Reading an antibody interface on a fungal prefoldin beta-like protein

The starting design is an antibody Fv that lies across the helices of its target, a fungal prefoldin beta-like protein. Every structure and binding outcome here is computed, and none is measured.

Target: MSSSSGSSSAASKRPSDQELTQTYNTMKSELNSLAQKIGELETEADEHTLVVDTITPLDSDRKCFRLVGGVLVERTVKEVLPALKTNQEGIRNVTMQLVQKYKGKEDEFLAFQKKYNIQVKQ

Starting design: VH: EVQLVQSGAEVKKPGSSVKVSCKASGGMVLLSAISWVRQAPGQGLEWMGGINPHRRTTNYAQKFQGRVTITADESTSTAYMELSSLRSEDTAVYYCARLNGLLPELVLNSWGQGTLVTVSS VL: NFMLTQPHSVSESPGKTVTISCTRSSGNIGYNGVYWYQQRPGSAPTTVIYRNNKRSSGVPDRFSGSIDSSSNSASLTISGLKTEDEADYYCQSTDLMRRILVFGGGTKLTVL

Predicted structure:
């Protein structure tokens, strides 16, 4: 129930500088991890966009290859293009969900800094 | 929300270099996709290059290749743009901005305030 | 490389509608995402439209973006024009192959 490391009838004691630094670093690490995952997804989305852009003007019966379970499978542009567009949309939707989570964590981090008057030193 | 704050105006002589800084407020990790854009007096916006520290990639416009170096220091949440061998035509306002990339949906209007660099003899 | 071409200037009366075009010279304009920036004199640019047709936070509904694939162009449309809309407007897209960003030349909007 209670997680306070110090006892106080006022319940408003400031955590130690060491505890504040640890919390600061933990929150910043979480933000960095989300940013890295978002970057990986953006790269994957860009790769799909590049392929879609390259094959869209080609004849719909033009032959191409798709990697399915580690095996190259011959397909046509007509067969592959809808799937690529669907994958692109899916990647962007997941990325948007992570961006919203990032924004929530960012707000918590800024609120934490304001609550304890934390200043970033050189 | 999060703001990008740039270093102050500079006056430089031809042949020298300038290094402009761009710091994300609150120690945030907004350096994941930072671009540098310049605007000469009376001219349009010109992309110079950008850095994505999480992908560990830096890309430069061909016009500036060899003269521009863009770096980031994640510990201080600061990006830098250094332009060498300055000429009078490099006189411009230099902006850092989050454009296209990792977090376009999160911070869509995040441009720094601009840094005027004047190159004169 | 591709280019983004915008008209140098457009003008229109308050209350009317103006459309600013942005034509891409090669490759598909819509797939890379088109961004629109507003810059008032003496100020840094701000993003008004992202990813073709999405408005940035705080941007009025009278601003809209669209793509016309047949002409390989993007458009920024401002309805109910106000004098405060007088600014320079830039379109921007990405060359994913070269991993670079490309700006249009900019359009000065005058509201008379």
């Amino acid at each position: 129930m209670s997680s306070s490391s110090g006892s106080s009838s006022a319940a408003s004691k400031r955590p130690s500088d060491q505890e504040l630094t640890q919390t600061y670093n933990t929150m910043k690490s979480e933000l960095n991890s989300l940013a890295q995952k978002i970057g990986e997804l953006e790269t994957e989305a860009d790769e799909h966009t590049l392929v879609v852009d390259t094959i869209t003007p080609l004849d719909s019966d033009r032959k191409c290859f798709r990697l399915v379970g580690g095996v190259l499978v011959e397909r046509t542009v007509k067969e592959v293009l809808p799937a690529l567009k669907t994958n692109q949309e899916g990647i962007r939707n997941v990325t948007m969900q992570l961006v919203q989570k990032y924004k929530g964590k960012e707000d918590e981090f800024l609120a934490f800094q304001k609550k304890y008057n934390i200043q970033v030193k050189q | 929300e999060v703001q990008l704050v740039q270093s102050g105006a500079e006056v430089k002589k031809p042949g020298s270099s300038v290094k402009v800084s761009c710091k994300a407020s609150g120690g945030m990790v907004l350096l994941s996709a930072i671009s540098w854009v310049r605007q000469a007096p009376g001219q349009g916006l010109e992309w110079m290059g950008g850095i994505n520290p999480h992908r560990r990639t830096t890309n430069y416009a061909q016009k500036f290749q060899g003269r521009v170096t863009i770096t980031a220091d994640e510990s201080t949440s600061t990006a830098y743009m250094e332009l060498s061998s300055l000429r009078s035509e490099d006189t411009a306002v230099y902006y850092c901005a989050r454009l296209n990339g990792l977090l376009p949906e999160l911070v869509l209007n995040s441009w720094g305030q601009g840094t005027l660099v004047t190159v004169s003899s | 490389n591709f280019m983004l071409t915008q008209p140098h200037s457009v003008s229109e009366s308050p209350g009317k509608t103006v459309t600013i075009s942005c034509t891409r010279s090669s490759g598909n304009i819509g797939y890379n995402g088109v961004y629109w920036y507003q810059q008032r004199p003496g100020s840094a640019p701000t993003t008004v439209i992202y990813r073709n047709n999405k408005r940035s936070s705080g941007v009025p509904d009278r601003f809209s973006g669209s793509i016309d694939s047949s002409s390989n162009s993007a458009s920024l449309t401002i309805s109910g024009l106000k004098t405060e809309d007088e600014a320079d407007y830039y379109c921007q897209s990405t060359d994913l192959m070269r991993r670079i960003l490309v700006f249009g030349g900019g359009t000065k909007l005058t509201v008379l």

Binder residues carry HC (heavy chain) or LC (light chain), and unprefixed residues belong to the target. Numbering is sequential along each chain.

CDR-H1 sits near Leu31 and Phe109, CDR-H2 and CDR-H3 meet at Glu42, and the light chain covers Thr49 to Thr56. Each trial makes swaps in the template, meaning the best design so far, and is compared with it.

Problem: HC Arg55 in CDR-H2 touches Glu42 and hydrogen-bonds to Thr43. In CDR-L1, LC Tyr31 lies against Val52, Asp53 and Thr56 and hydrogen-bonds to Lys85, while LC Asn32 grazes Thr49. Does HC p.Arg55Ser / LC p.Tyr31Val / LC p.Asn32Arg help or harm binding?

Solution: It harms predicted binding, so the template stays. The variant has no reliable pose, though shortening two hydrogen-bonding side chains is a plausible cost.

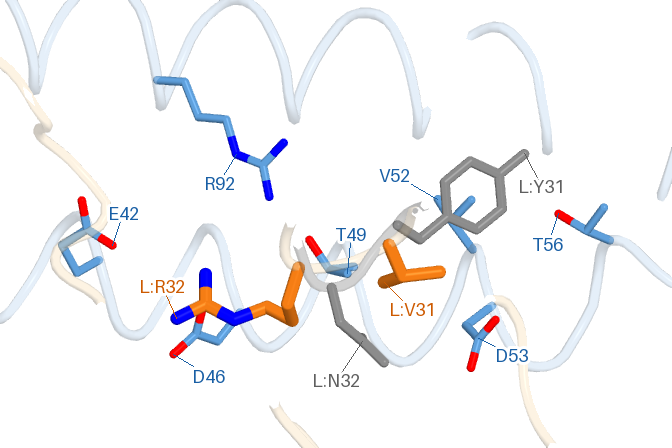
LC p.Tyr31Val / LC p.Asn32Arg is overlaid on the template's pose near Thr49, Val52 and Asp53, with old side chains gray, new ones orange and target residues blue. In every panel, a dashed line is a polar contact in that particular model; the text counts only contacts that most of the models share.

Problem: HC Gly26 in CDR-H1 makes a backbone hydrogen bond to Gln113, and LC Leu96 in CDR-L3 rests on Thr49. What's the verdict on HC p.Gly26Phe / LC p.Leu96Asn?

Solution: Unfavorable, with weaker predicted binding and an uncertain placement. The heavy-chain loop may need glycine's flexibility, but either swap could be responsible.

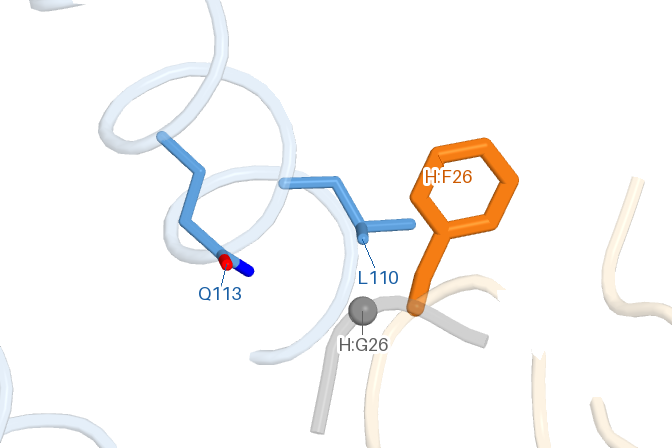
HC p.Gly26Phe is overlaid on the template's pose beside Leu110 and Gln113.

Problem: In CDR-H1, HC Met28 contacts Glu106, Phe109 and Leu110, and HC Val29 contacts Leu31 and Asn32. How would HC p.Met28Asn / HC p.Val29Gln change the interaction?

Solution: It would be expected to weaken it. No dependable pose emerges, but polar amides probably suit this partly hydrophobic patch poorly.

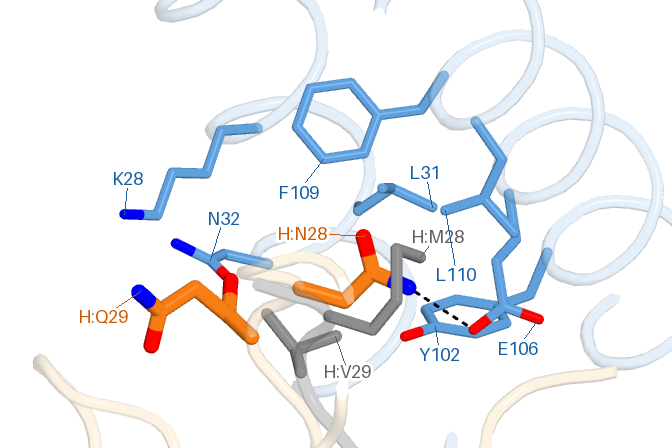
HC p.Met28Asn / HC p.Val29Gln appears with Leu31, Asn32, Phe109 and Leu110.

Problem: HC Gly27 in CDR-H1 hydrogen-bonds through its backbone to Lys28, HC Arg55 bonds to Thr43, and LC Asn32 brushes Thr49. Is HC p.Gly27Leu / HC p.Arg55Asn / LC p.Asn32Arg likely to make the binder stickier?

Solution: No, it is predicted to be less sticky, and its contacts cannot be read reliably. A stiffer loop or the loss of reach at HC position 55 could contribute.

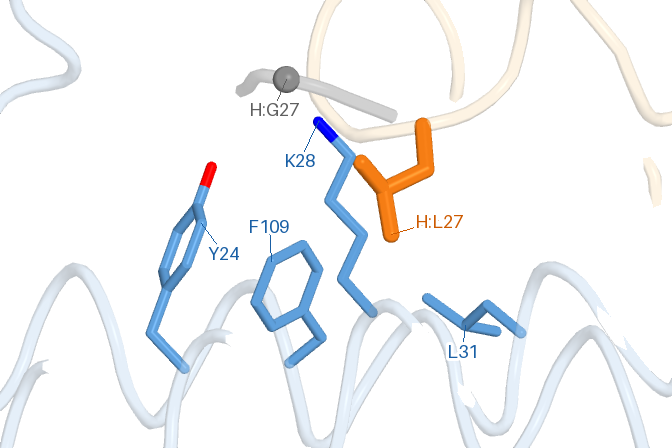
HC p.Gly27Leu is overlaid on the template's pose near Tyr24, Lys28, Leu31 and Phe109.

Problem: HC Leu106 in CDR-H3 leans on Val99 and Lys103, while HC Gly26 bonds to Gln113 and HC Arg55 to Thr43. Is the HC p.Gly26Asp / HC p.Arg55Ser / HC p.Leu106Ile variant predicted to be the better binder?

Solution: No, predicted worse, with no settled pose. Two hydrogen-bonding positions change at once, so the conservative isoleucine cannot be judged alone.

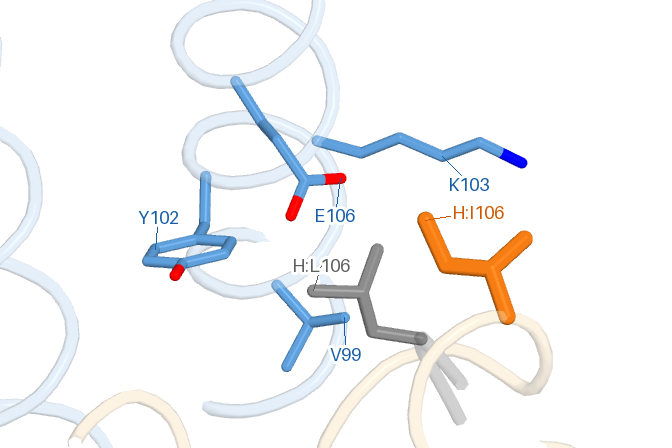
HC p.Leu106Ile is overlaid on the template's pose beside Val99, Tyr102 and Lys103.

Problem: HC Met28 sits against Phe109 and Leu110, HC Pro104 in CDR-H3 has no consistent partner, and LC Arg51 in CDR-L2 presses against the similarly charged Arg92. With HC p.Met28Trp / HC p.Pro104Tyr / LC p.Arg51Asp, would the complex be more or less stable?

Solution: Less stable, in the prediction, and the binder cannot be placed with confidence. Aspartate should suit Arg92 electrostatically, but the two bulky rings may outweigh any benefit.

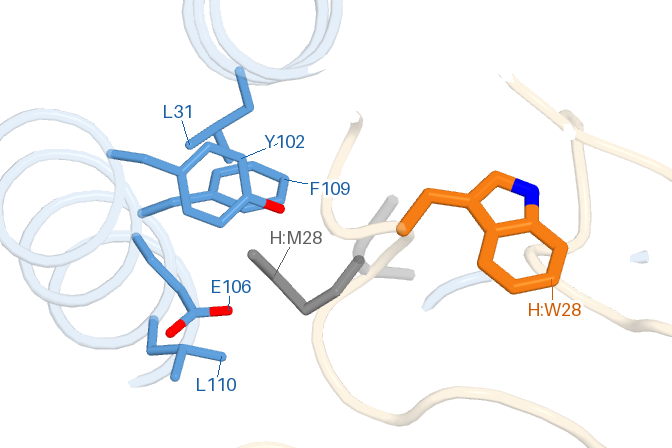
HC p.Met28Trp is overlaid on the template's pose among Glu106, Phe109 and Leu110.

Problem: HC Gly26 bonds to Gln113, whereas HC Leu30 in the same loop makes no lasting contact. Does HC p.Gly26Ile / HC p.Leu30Lys help or harm?

Solution: It harms computed binding and leaves the pose unresolved. Each replacement of this glycine has accompanied a loss, which suggests a backbone constraint, although none is tested alone.

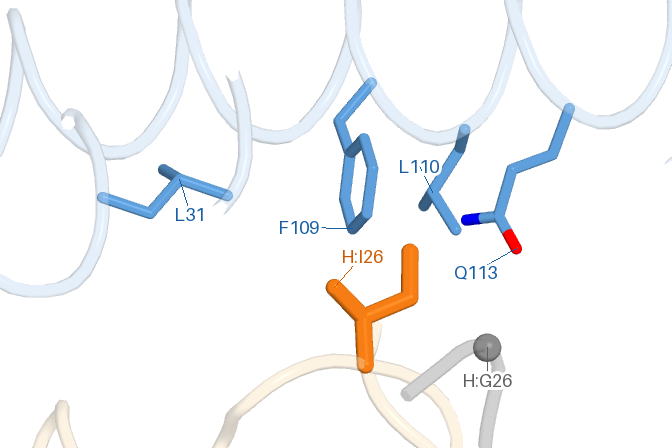
HC p.Gly26Ile is overlaid on the template's pose near Phe109, Leu110 and Gln113.

Problem: HC Pro104 lacks a steady partner, LC Tyr31 covers Val52, Asp53 and Thr56, and LC Leu96 meets Thr49. What's the verdict on HC p.Pro104Arg / LC p.Tyr31Asp / LC p.Leu96Tyr?

Solution: Neutral. Predicted binding is about unchanged, and the template stays. LC Asp31 loses steady contact, LC Tyr96 only skims Asp46, and HC Arg104 sits near the positive Arg92. New salt bridges, from HC Arg98 to Glu106 and from HC Glu105 to Arg92, may offset those costs.

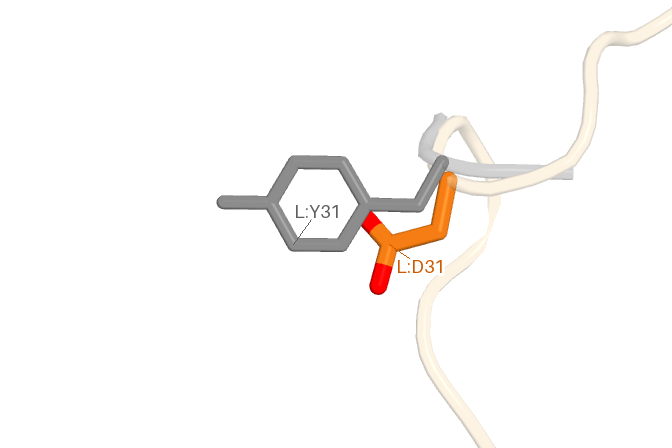
LC p.Tyr31Asp is shown with the old binder overlaid on the new pose and no target residue close enough to draw.

Problem: HC Arg55 bonds to Thr43, LC Tyr31 bonds to Lys85, and LC Leu96 rests on Thr49. How would HC p.Arg55Lys / LC p.Tyr31Phe / LC p.Leu96Phe change the interaction?

Solution: It would weaken the modelled interaction, leaving no trustworthy pose. The swaps preserve charge or broad character, so precise shape and hydrogen-bonding groups may matter.

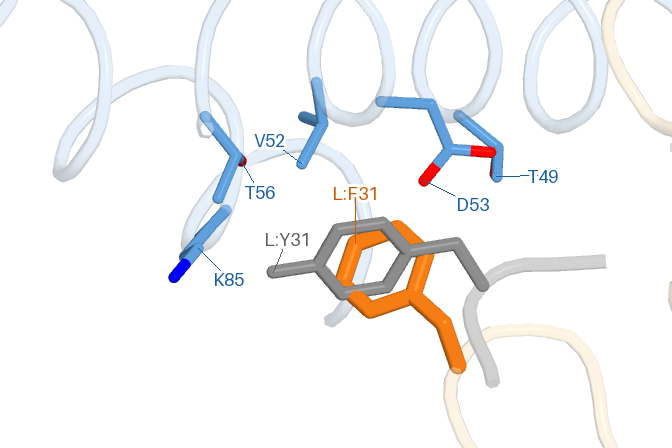
LC p.Tyr31Phe appears with Val52, Asp53, Thr56 and Lys85.

Problem: HC Gly27 bonds to Lys28, HC Met28 touches Glu106, Phe109 and Leu110, and HC Val29 touches Leu31 and Asn32. Is HC p.Gly27Gln / HC p.Met28Lys / HC p.Val29Ile likely to make the binder stickier?

Solution: No, it is predicted to be less sticky, and the starting design remains the template. The placement is unreliable, but putting a charge beside Phe109 and Leu110 could be costly.

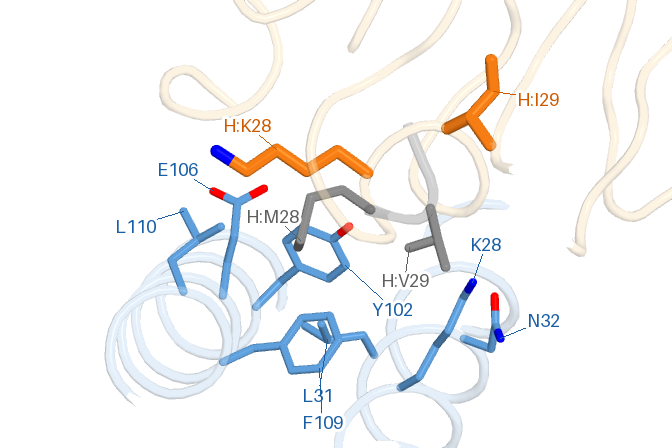
HC p.Met28Lys / HC p.Val29Ile is overlaid on the template's pose near Leu31, Glu106 and Phe109.

Problem: LC Tyr31 spans Val52, Asp53, Thr56 and Lys85, while LC Met97 in CDR-L3 just reaches Leu50. Is the LC p.Tyr31His / LC p.Met97Ser variant predicted to be the better binder?

Solution: Yes, predicted better, and both swaps enter the template. LC His31 rests against Asp53 and hydrogen-bonds to it, while LC Ser97 still only grazes Leu50. A compact hydrogen-bond donor beside an acid is a plausible explanation, though the swaps are not separated.

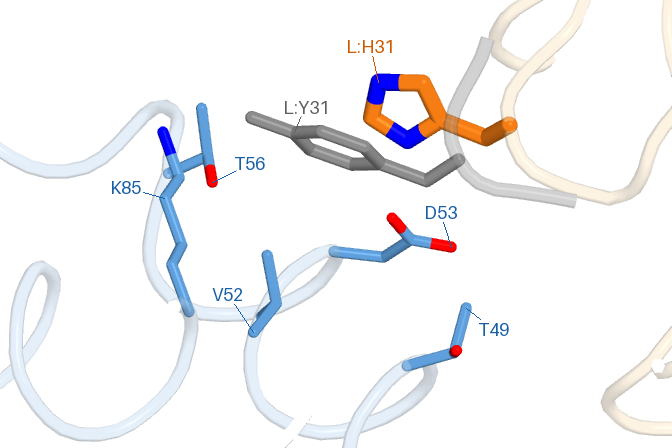
LC p.Tyr31His appears with Val52, Asp53, Thr56 and Lys85.

Problem: HC Val29 contacts Leu31 and Asn32. In CDR-H3, HC Leu103 skims Ile38 and Glu42, and HC Glu105 lies against Met96. With HC p.Val29Phe / HC p.Leu103Thr / HC p.Glu105Phe, would the complex be more or less stable?

Solution: Far more stable, by prediction, and all three swaps join the template. HC Phe105 nestles among Glu42, Ala45, Ile91, Arg92 and Thr95, HC Thr103 hydrogen-bonds to Glu42, and HC Phe29 merely brushes Glu106. A ring bridging two helical stretches and a hydroxyl serving an acid could both help, but no swap earns sole credit.

The pose also shifts. HC Met28 gains contact with Tyr102 and Lys103, plus a backbone hydrogen bond to Glu106. HC Val2 leaves Glu106, and HC Gly26 and HC Gly27 lose their bonds to the target.

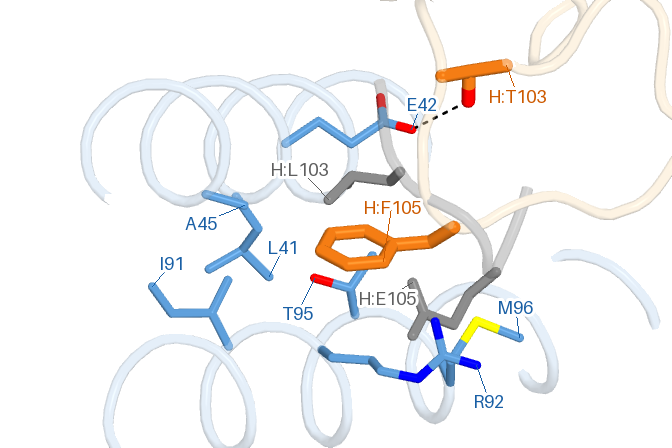
HC p.Glu105Phe / HC p.Leu103Thr appears with Glu42, Ala45, Ile91, Arg92 and Thr95.

Problem: HC His54 in CDR-H2 touches Ala35 and hydrogen-bonds to Glu42, HC Phe105 reaches from Ala45 to Ile91, and LC Arg99 in CDR-L3 forms a salt bridge with Asp46. Does HC p.His54Tyr / HC p.Phe105Gly / LC p.Arg99Asn help or harm?

Solution: It greatly harms predicted binding, so the template stays. No reliable pose remains. Removing the phenyl ring and the salt bridge probably hurts, and the tyrosine may too.

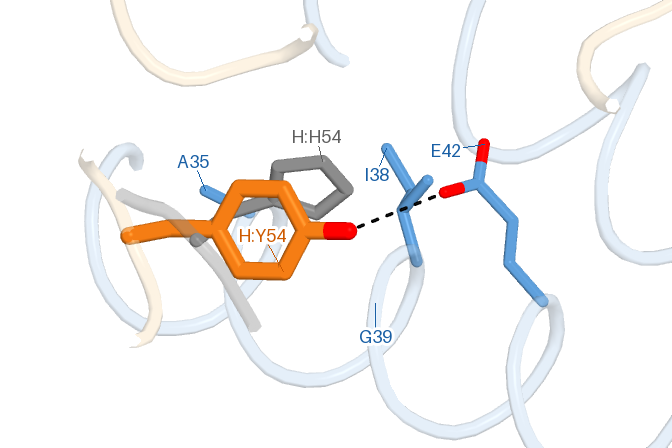
HC p.His54Tyr appears with Ala35, Ile38, Gly39 and Glu42.

Problem: HC His54 meets Ala35 and Glu42, and LC Leu96 now lies against Asp46, Thr49 and Leu50. What's the verdict on HC p.His54Tyr / LC p.Leu96Ser?

Solution: Unfavorable, with far weaker predicted binding, and neither swap is kept. HC Tyr54 retains the Glu42 bond and adds Ile38 and Gly39, but LC Ser96 scarcely reaches Leu50 and Asp53. HC Phe105 loses Ala45 and Ile91, and LC Asn28 loses its hydrogen bond to the Asp53 backbone. Extra bulk on one side and less on the other may unseat the binder.

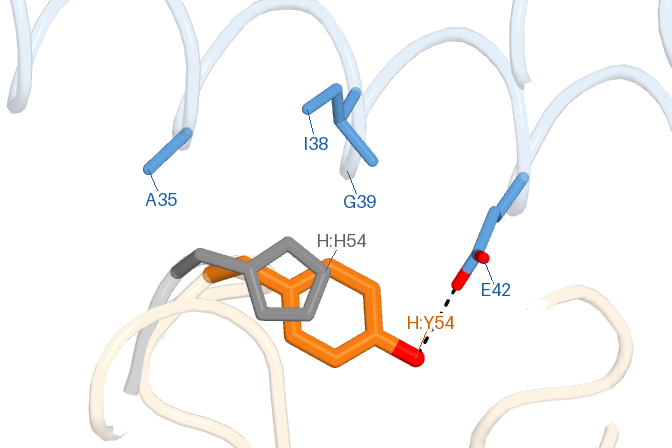
HC p.His54Tyr is shown beside Ala35, Ile38, Gly39 and Glu42.

The best design overall carries HC p.Val29Phe / HC p.Leu103Thr / HC p.Glu105Phe / LC p.Tyr31His / LC p.Met97Ser. It ranks far above the start, with a moderately confident predicted interface.

Final design: VH: EVQLVQSGAEVKKPGSSVKVSCKASGGMFLLSAISWVRQAPGQGLEWMGGINPHRRTTNYAQKFQGRVTITADESTSTAYMELSSLRSEDTAVYYCARLNGLTPFLVLNSWGQGTLVTVSS VL: NFMLTQPHSVSESPGKTVTISCTRSSGNIGHNGVYWYQQRPGSAPTTVIYRNNKRSSGVPDRFSGSIDSSSNSASLTISGLKTEDEADYYCQSTDLSRRILVFGGGTKLTVL

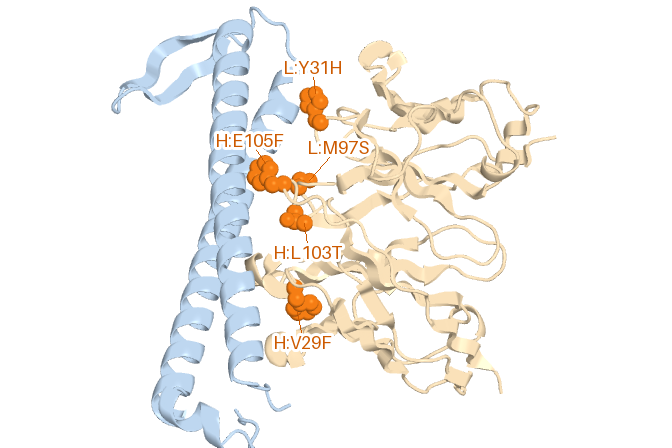
The whole final complex shows the target in pale blue, the binder in pale orange and side chains that differ from the start as orange spheres.

The predictions favor hydrogen-bond donors and positive charges along the target's acidic stripe: HC His54 and HC Thr103 at Glu42, HC Arg55 and LC Arg99 at Asp46, and LC His31 at Asp53. They also favor hydrophobic packing, with an aromatic ring at HC position 105, leucine at LC position 96, HC Leu106 on Val99, and HC Met28, HC Leu30 and HC Leu31 around Tyr102.

Because the swaps come in groups, the warnings are tentative. The predictions lean against replacing the CDR-H1 glycines, HC Met28 or HC Arg55, putting tyrosine at HC position 54, and shrinking HC Phe105 or LC Leu96.